Designing a minibinder for a Streptomyces methyltransferase

The target is dTDP-3-amino-3,6-dideoxy-alpha-D-glucopyranose N,N-dimethyltransferase from Streptomyces.

Target sequence: MAHSSATAGPQADYSGEIAELYDLVHQGKGKDYHREAADLAALVRRHSPKAASLLDVACGTGMHLRHLADSFGTVEGLELSADMLAIARRRNPDAVLHHGDMRDFSLGRRFSAVTCMFSSIGHLAGQAELDAALERFAAHVLPDGVVVVEPWWFPENFTPGYVAAGTVEAGGTTVTRVSHSSREGEATRIEVHYLVAGPDRGITHHEESHRITLFTREQYERAFTAAGLSVEFMPGGPSGRGLFTGLPGAKGETR

Starting binder: GEISFEYEEIEAMSYGELEDLLEDGYDLMEEDLSEEDEDTVIVMMIIAMLNMRDIAREERRRR

Modelled complex:
């Protein structure tokens, strides 16, 4: 039964290599990553002017890490996918990169900034996991630091039925990618189909499917508050989905 | 353009060779490429990633 192949594993991995490649292509080479890293660094510095260290949670292949290292003395990453992490380590040989789960990690230190960008947080399944992740982020941020999270779409901002299609041709090979996004309960279901065609090979087909939780703004804010972080939401951000910032311990100010 | 690949060569690659190809592709995307060369690298990387996933899925099915 194909049912066992639908559980976790490579075919369910939204943060897989294909998704990262797609993002890289559509956001442009290096320049987009440089600008996004600079914008994030500026946001961090607005809240923590002397910030010297950053932990990038769900760092993927480490494209942002190399640019963030220009802005911070210490940049570390955490990534669940061993394959992505291997690439990130090759790309960032001087960075400390951890194989770990955002729901349950402990690095034994705190950072000026803890960031979880590009909607990676949407891979969490429900409020309990969101709370667990934010608790871990709060445990790793310095008292004068900041936690930054880029959400997936809120339910009211998600447009079901979105279709994207593109074709790239090179070296006698044609690759067509078609994707469809739908609402599946409290999540987005993204189905992606590839057709790869060449004169001597014919046509092959590949598919992937991703489920990304549509947490409400209030669910995110509840997770920040439960973790002891004072939360604000800013519209905009790298993908137009907004950004949450959380500050530790505004209460009980002492010298 | 200056960059080219043979589709059949990628199709014959092992998982480890595909990993190396993907790493090469990421490195190339950091350079100033012409639009044509950029398209070539993108196609190469997509094929490599799809093949890596197919190999991993087949190995899981055999277990």
């Amino acid at each position: 039964m194909a049912h066992s192949s639908a559980t976790a594993g490579p075919q369910a991995d939204y943060s897989g290599e294909i998704a990262e490649l797609y993002d890289l292509v559509h956001q442009g080479k290096g320049k987009d990553y440089h600008r996004e890293a600079a914008d994030l660094a500026a946001l961090v510095r607005r809240h923590s002017p002397k910030a010297a260290s950053l932990l990038d949670v769900a760092c993927g292949t480490g494209m942002h890490l190399r640019h963030l290292a220009d802005s911070f003395g210490t940049v570390e990453g955490l990534e669940l996918s061993a394959d992505m992490l291997a690439i990130a380590r090759r790309r960032n040989p001087d960075a400390v990169l951890h194989h770990g789960d955002m729901r349950d990690f402990s690095l034994g230190r705190r950072f000026s900034a803890v960031t979880c960008m590009f909607s990676s947080i949407g891979h969490l399944a429900g409020q309990a996991e969101l709370d667990a992740a934010l608790e871990r982020f709060a445990a790793h941020v310095l008292p004068d630091g900041v936690v930054v999270v880029e959400p997936w779409w809120f339910p009211e901002n998600f447009t079901p039925g979105y279709v994207a299609a593109g074709t790239v041709e090179a070296g006698g090979t044609t690759v067509t990618r078609v994707s469809h996004s739908s609402r599946e309960g409290e999540a987005t279901r993204i189905e992606v189909h590839y057709l790869v065609a060449g004169p001597d090979r014919g046509i092959t087909h590949h598919e992937e499917s991703h489920r990304i939780t549509l947490f409400t703004r209030e669910q995110y804010e509840r997770a920040f508050t439960a973790a002891g972080l004072s939360v604000e939401f800013m519209p905009g951000g790298p993908s137009g989905r907004g950004l949450f910032t959380g500050l530790p311990g505004a209460k009980g100010e002492t010298r | 353009g200056e960059i080219s690949f043979e589709y059949e060569e990628i199709e014959a690659m092992s998982y480890g060779e595909l990993e190396d190809l993907l790493e090469d592709g990421y490195d190339l995307m950091e350079e100033d490429l012409s639009e044509e060369d950029e398209d070539t690298v993108i196609v190469m990387m997509i094929i490599a990633m799809l093949n890596m996933r197919d190999i991993a899925r087949e190995e899981r099915r055999r277990r």

Every structure and outcome here is a computer prediction, and none is a laboratory measurement.

1. Q: The binder's Met49, in helix 3, rests against the target's Glu17, Ile18 and Leu21, while Asp32, in a loop, has no lasting contact. How does a candidate with D32Q and M49F compare with the starting design?
A: It ranks worse, and no reliable binding pose emerges. A rigid ring may fit this spot less well than flexible methionine, but the effects of the two mutations cannot be separated.

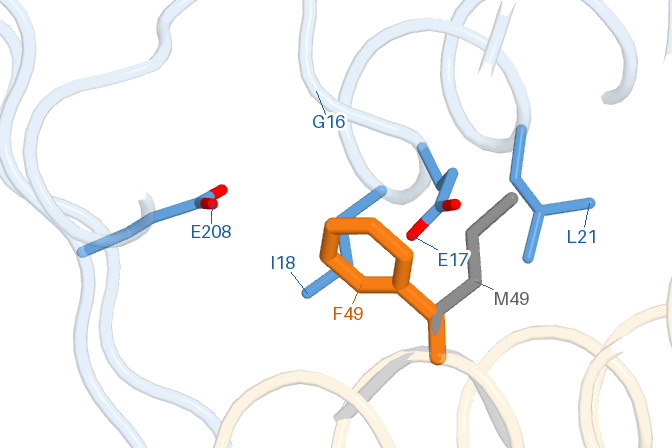
M49F (old side chain gray, new one orange, target residues blue) is overlaid on the earlier pose near the target's Glu17, Ile18 and Leu21. Each close-up shows one of several predicted models, with close polar atoms joined by dashes; the text follows the consensus of the predictions, so the two can differ.

2. Q: The binder's Glu23, in helix 2, lies against the target's Arg90. Its Arg53, in helix 3, forms a salt bridge with the target's Glu208 and a hydrogen bond to the backbone of Glu207. What do E23V and R53Q do together?
A: Predicted affinity is lower, and the binder's placement becomes uncertain. Glutamine cannot keep the salt bridge, which is a plausible cost, though R53Q is not tested alone.

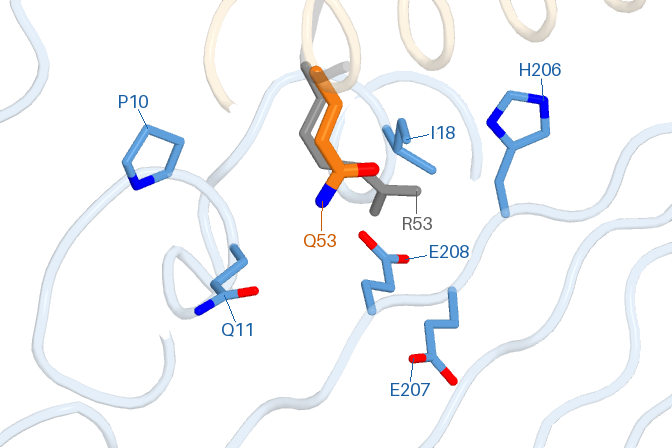
R53Q is overlaid on the earlier pose beside the target's His206, Glu207 and Glu208.

3. Q: In binder helix 2, Glu19 only grazes the target's Arg90, and Asp27 has no stable partner. What happens with E19R and D27H?
A: The candidate ranks worse and has no dependable pose. Both mutations remove negative charge, and E19R puts a positive group near Arg90, so repulsion may contribute.

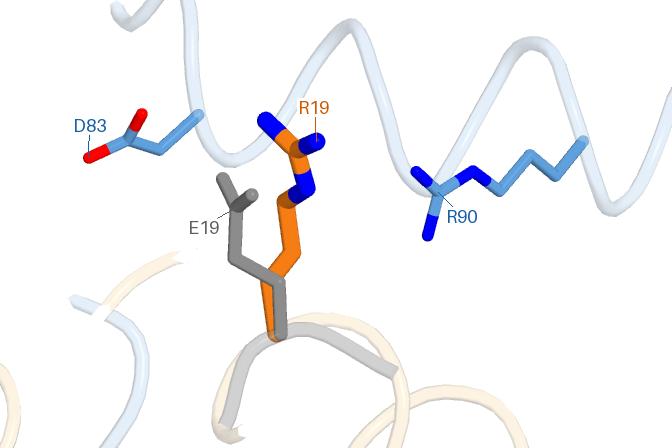
E19R is overlaid on the earlier pose near the target's Asp83 and Arg90.

4. Q: The binder's Arg61, near the end of helix 3, makes no consistent contact with the target. Does R61Q matter?
A: It is predicted to diminish binding, leaving the pose unresolved. The contacts offer no explanation. The starting pose may be marginal enough that even a peripheral change unsettles the prediction.

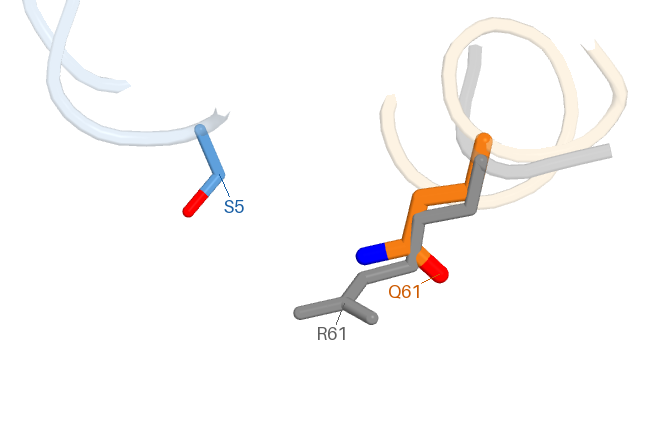
R61Q is overlaid on the earlier pose with the target's Ser5.

5. Q: The binder's Tyr26, in helix 2, nestles against the target's Thr61, Ile87 and Arg91. What comes of Y26F, which keeps the ring and drops the hydroxyl?
A: Predicted affinity falls, and no trustworthy pose is found. The hydroxyl may suit these partly polar surroundings, although it makes no hydrogen bond to the target in the starting design.

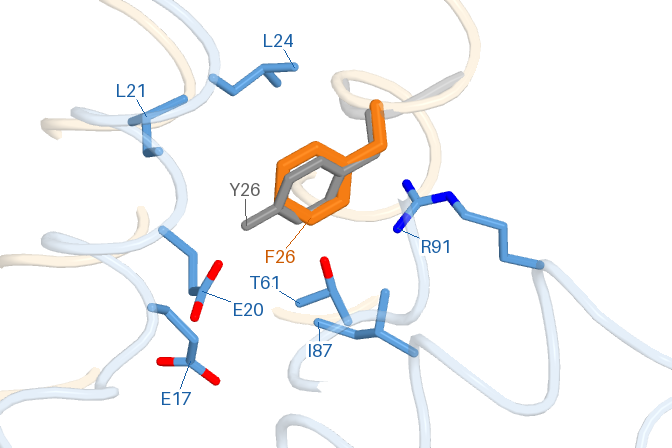
Y26F is overlaid on the earlier pose among the target's Glu20, Thr61, Ile87 and Arg91.

6. Q: The binder's Met45, in helix 3, touches the target's Leu21, and its loop residue Glu31 has no regular contact. How do E31N and M45L fare?
A: They rank worse, with the binder's position in doubt. Branched leucine might meet Leu21 less comfortably than methionine does, but the loop mutation could equally be responsible.

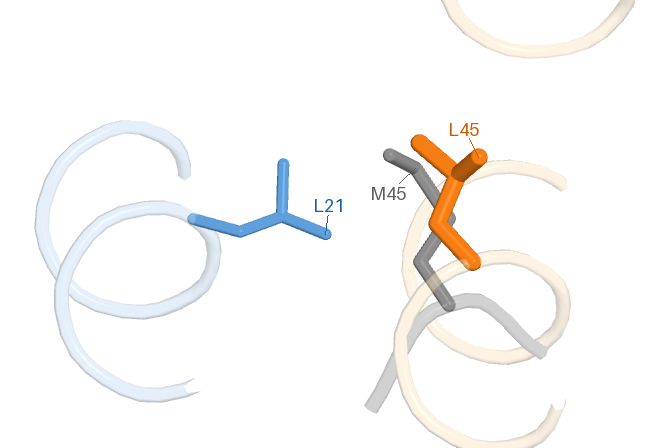
M45L is shown with the target's Leu21.

7. Q: The binder's Tyr26 sits against the target's Thr61, Ile87 and Arg91, while Glu38, in helix 3, has no firm partner. What is the effect of Y26E with E38A?
A: The pair is predicted to diminish binding, and no clear pose results. Glutamate gives up the ring's broad packing surface. Taken with Y26F, this suggests that both ring and hydroxyl are useful, though E38A clouds the comparison.

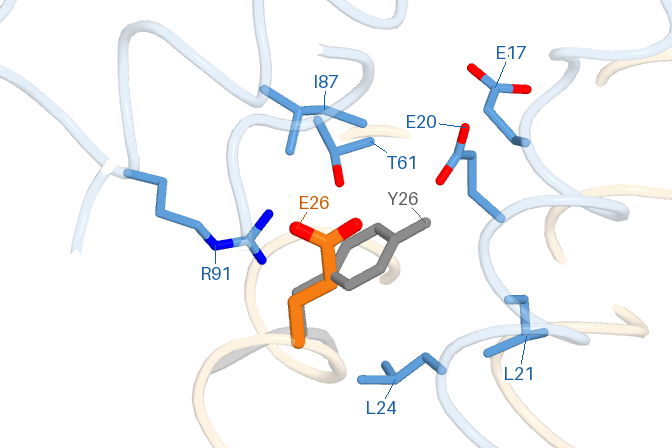
Y26E is overlaid on the earlier pose among the target's Glu20, Thr61, Ile87 and Arg91.

8. Q: The binder's Thr40, in helix 3, just brushes the target's Ala170. What does the larger, nonpolar side chain of T40L bring?
A: The candidate ranks worse and cannot be placed with confidence. Leucine may be too bulky here, but so faint an original contact gives little evidence.

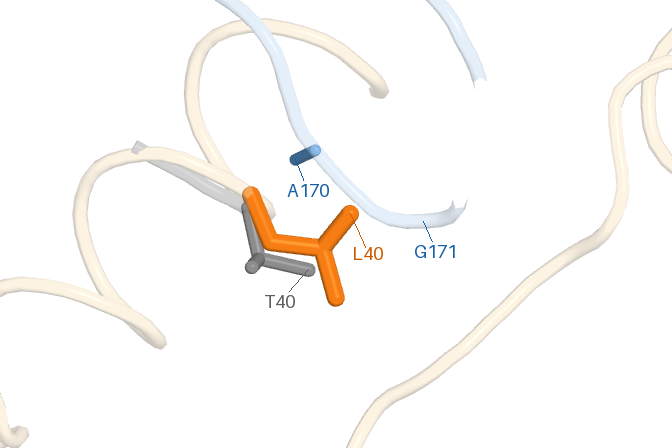
T40L is overlaid on the earlier pose next to the target's Ala170 and Gly171.

9. Q: The binder's Glu11, in helix 1, lightly touches the target's Arg201, and Glu19 does the same with Arg90. Where do E11D and E19K lead?
A: Predicted affinity is lower, without a settled pose. As with E19R, a positive charge near Arg90 is a reasonable suspect, though it again comes with a second mutation. The starting design remains the running best.

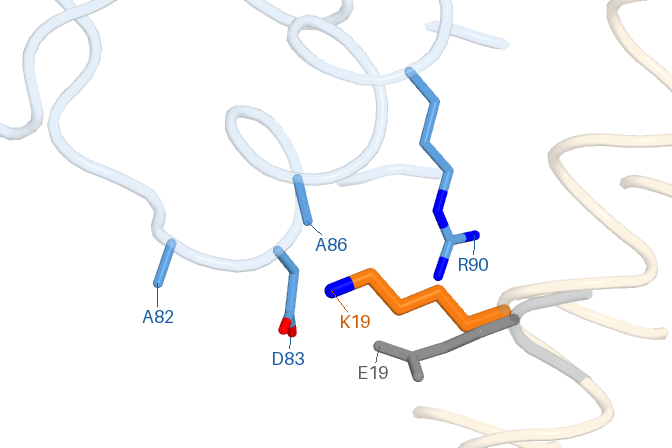
E19K is overlaid on the earlier pose near the target's Asp83, Ala86 and Arg90.

10. Q: The binder's Glu19 skims the target's Arg90, and Glu23 lies against that same residue. How does E19D combined with E23V rank?
A: It ranks better, and both mutations are carried into the new running best. Asp19 forms a salt bridge and a backbone hydrogen bond with Arg90, while Val23 packs against Ile87 and Arg90. Elsewhere, the binder's Asp27 pairs with the target's Arg91, Leu22 meets Tyr14, and Ile46 meets Ile18. The shorter acid probably positions its charge well, and valine offers Ile87 a nonpolar neighbor, but neither earns the credit alone. E23V also appears in candidate 2, so its presence does not guarantee a gain.

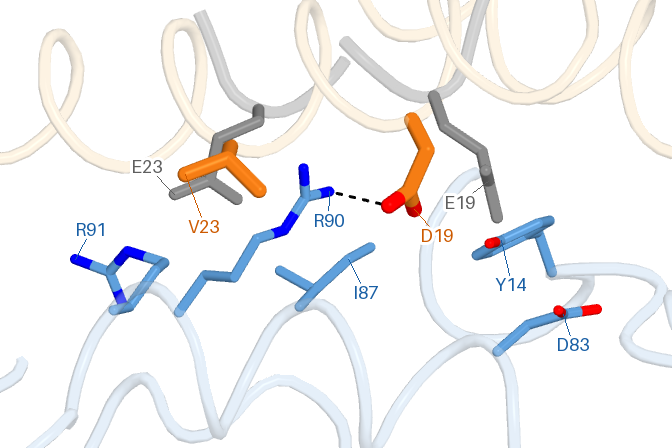
E23V and E19D are shown with the target's Ile87, Arg90 and Arg91.

11. Q: In the running best, the binder's Met29, in helix 2, only just reaches the target's Leu21 and Leu24. Its Leu50, in helix 3, packs against the target's Ile18, Tyr194 and His206. What follows from M29L and L50F?
A: They are predicted to boost binding, and this candidate becomes the running best. Leu29 settles against Leu24, and Phe50 keeps leucine's partners while adding Val196. The binder's Tyr15 and Arg53 gain hydrogen bonds to the target's Tyr14 and Ser15, respectively, although Leu22 loses touch with Tyr14. Fuller nonpolar packing is the likely benefit, from either mutation or both.

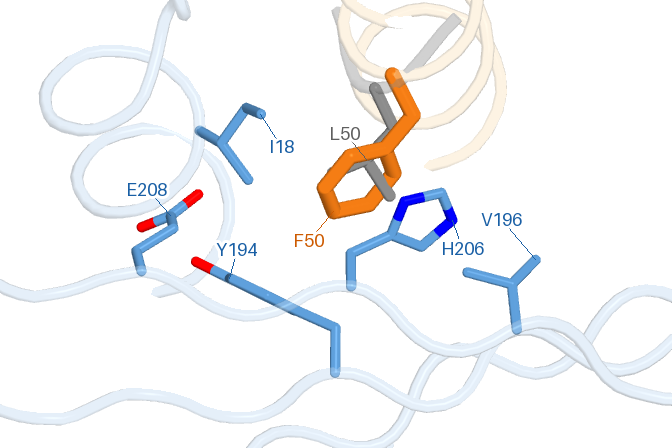
L50F is shown among the target's Ile18, Tyr194, Val196 and His206.

12. Q: The binder's Val43, in helix 3, sits against the target's Val168, Ala170 and Thr173. What does V43N do?
A: Predicted affinity is far lower, and no credible pose remains. Asparagine is similar in size but polar, and this largely nonpolar patch probably cannot replace the hydrogen bonds its amide would make with water.

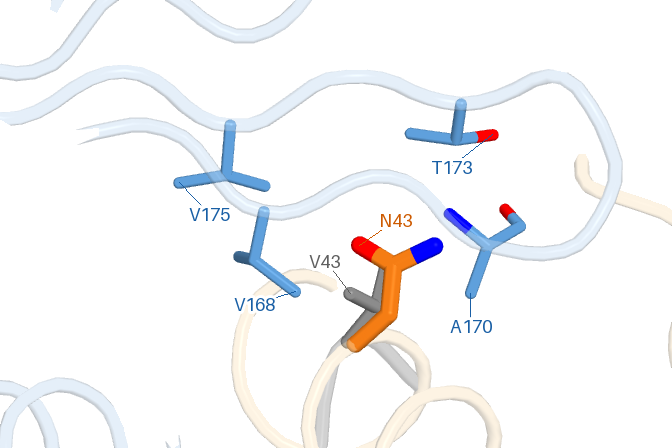
V43N is overlaid on the earlier pose by the target's Val168, Ala170, Thr173 and Val175.

13. Q: The binder's Tyr15, in helix 2, touches the target's Pro10 and hydrogen-bonds to Tyr14. Its Phe50 contacts the target's Ile18, Tyr194, Val196 and His206. How do Y15F and F50Y perform?
A: The candidate ranks far worse. Phe15 loses the hydrogen bond and merely grazes Tyr14. Tyr50 keeps Ile18 and His206 and hydrogen-bonds to the target's Tyr22, but leaves Tyr194 and Val196. The binder's Leu22 and Ile42 also lose packing, while Phe5 and Tyr7 gain some and Tyr26 bonds to the target's Glu20. The hydroxyl removed at 15, the one added at 50, or both may shift the binder into a poorer fit.

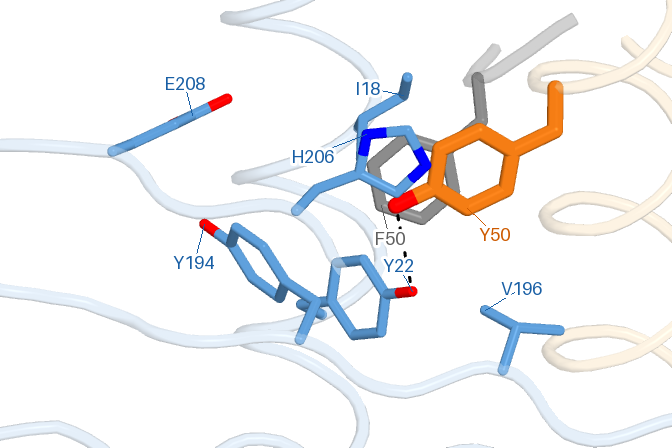
F50Y is shown with the target's Ile18, Tyr22, Tyr194, Val196 and His206.

14. Q: The binder's Asp19 holds a salt bridge with the target's Arg90, and Asp54, in helix 3, has only glancing contact with His206. What is the result of D19K and D54Y?
A: They are predicted to diminish binding sharply, and the pose becomes unreliable. Lysine would replace attraction to Arg90 with repulsion, which fits the other candidates with a positive residue at 19. The bulky Tyr54 may also play a part.

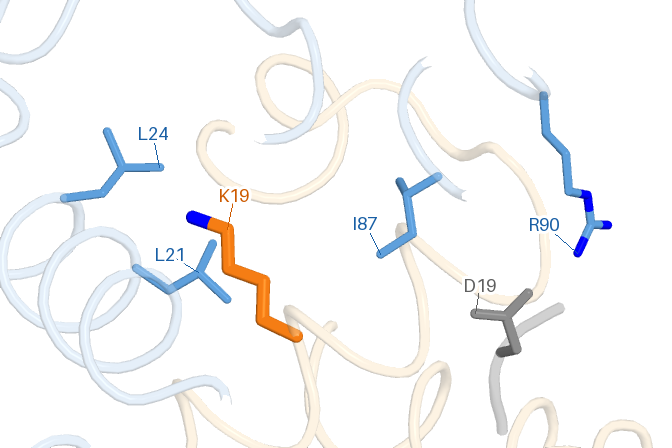
D19K is overlaid on the earlier pose near the target's Ile87 and Arg90.

15. Q: The binder's Asp39, in helix 3, leans on the target's Val168. How does the nonpolar replacement D39I compare?
A: Predicted affinity is about the same, so the running best keeps Asp39. Ile39 makes only faint contact with Val25, Val168, Glu169 and Ala170, apparently burying little surface. Other changes are mixed: the binder's Glu30 gains a salt bridge with the target's Arg66, and Glu8 and Leu22 gain packing, but Arg53 loses its bond to Ser15.

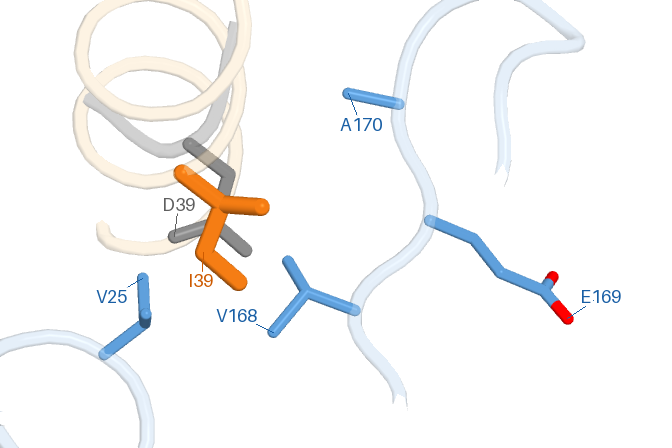
D39I is shown with the target's Val25, Val168, Glu169 and Ala170.

16. Q: The binder's Ile42, in helix 3, packs against the target's Leu21, Leu24 and Val25. What happens when I42E puts an acid there?
A: It ranks far better and becomes the running best. Glu42 still contacts Leu21 and Val25, and trades Leu24 for packing and a hydrogen bond with His26. Its methylene groups probably preserve nonpolar contact while its carboxylate reaches a polar partner. The binder's Phe5 also gains the target's Ala170 and Gly171, and Tyr15 packs against Tyr14, while Ile46 and Met49 give up some contacts.

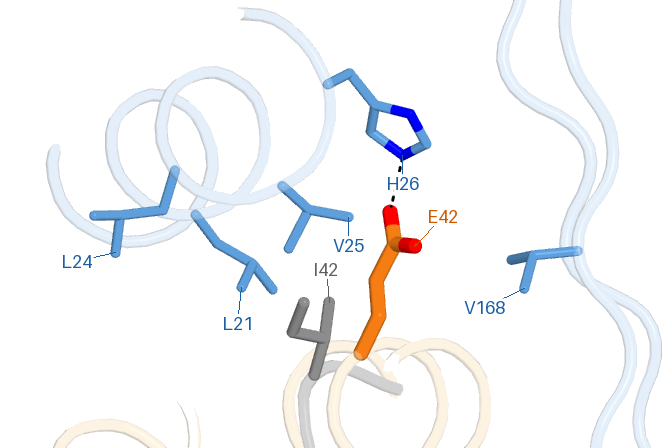
I42E is shown with the target's Leu21, Leu24, Val25 and His26.

The best design overall is candidate 16, which carries E19D, E23V, M29L, I42E and L50F. It ranks far better than the start, and its interface is predicted with confidence.

Final binder: GEISFEYEEIEAMSYGELDDLLVDGYDLLEEDLSEEDEDTVEVMMIIAMFNMRDIAREERRRR

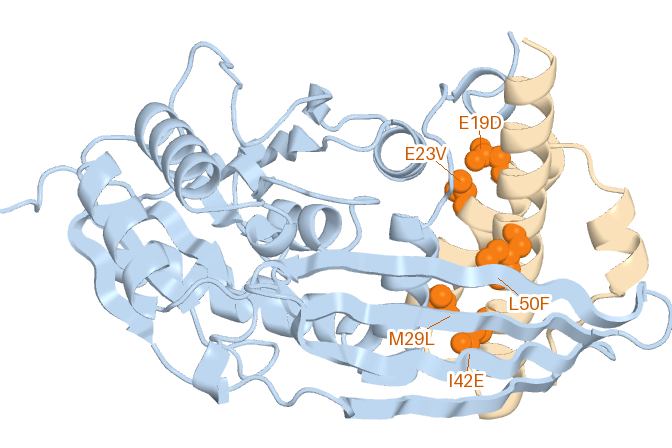
The final complex shows the target in pale blue and the binder in pale orange, with side chains that differ from the start as orange spheres.

The predictions favor a helix 3 that presents a mostly nonpolar face. The binder's Val43 meets the target's Val168, Ala170, Thr173 and Val175, Phe50 lies among Ile18, Tyr194, Val196 and His206, and Met45, Ile46 and Met49 gather around Leu21. Specific polar contacts complete this face: Glu42 bonds to the target's His26, the clearest gain from a single mutation, and Arg53 pairs with Glu208.

On helix 2, the predictions favor acids facing the target's arginines, with the binder's Asp19 and Asp20 at Arg90, and Asp27 and Glu30 at Arg66 and Arg91. Nonpolar Val23 and Leu29 add packing. Tyr26 uses its ring against the target's Thr61, Ile87 and Arg91 and, in the final design, hydrogen-bonds to Glu20.

The predictions argue most directly against polar asparagine at binder position 43, and also against phenylalanine at 26 and leucine at 40, although those two are tested only on a starting pose that seems easily upset. Positive charge at 19, and Y15F together with F50Y, also look best avoided, on evidence from paired mutations. A nonpolar side chain at 39 brings no predicted advantage.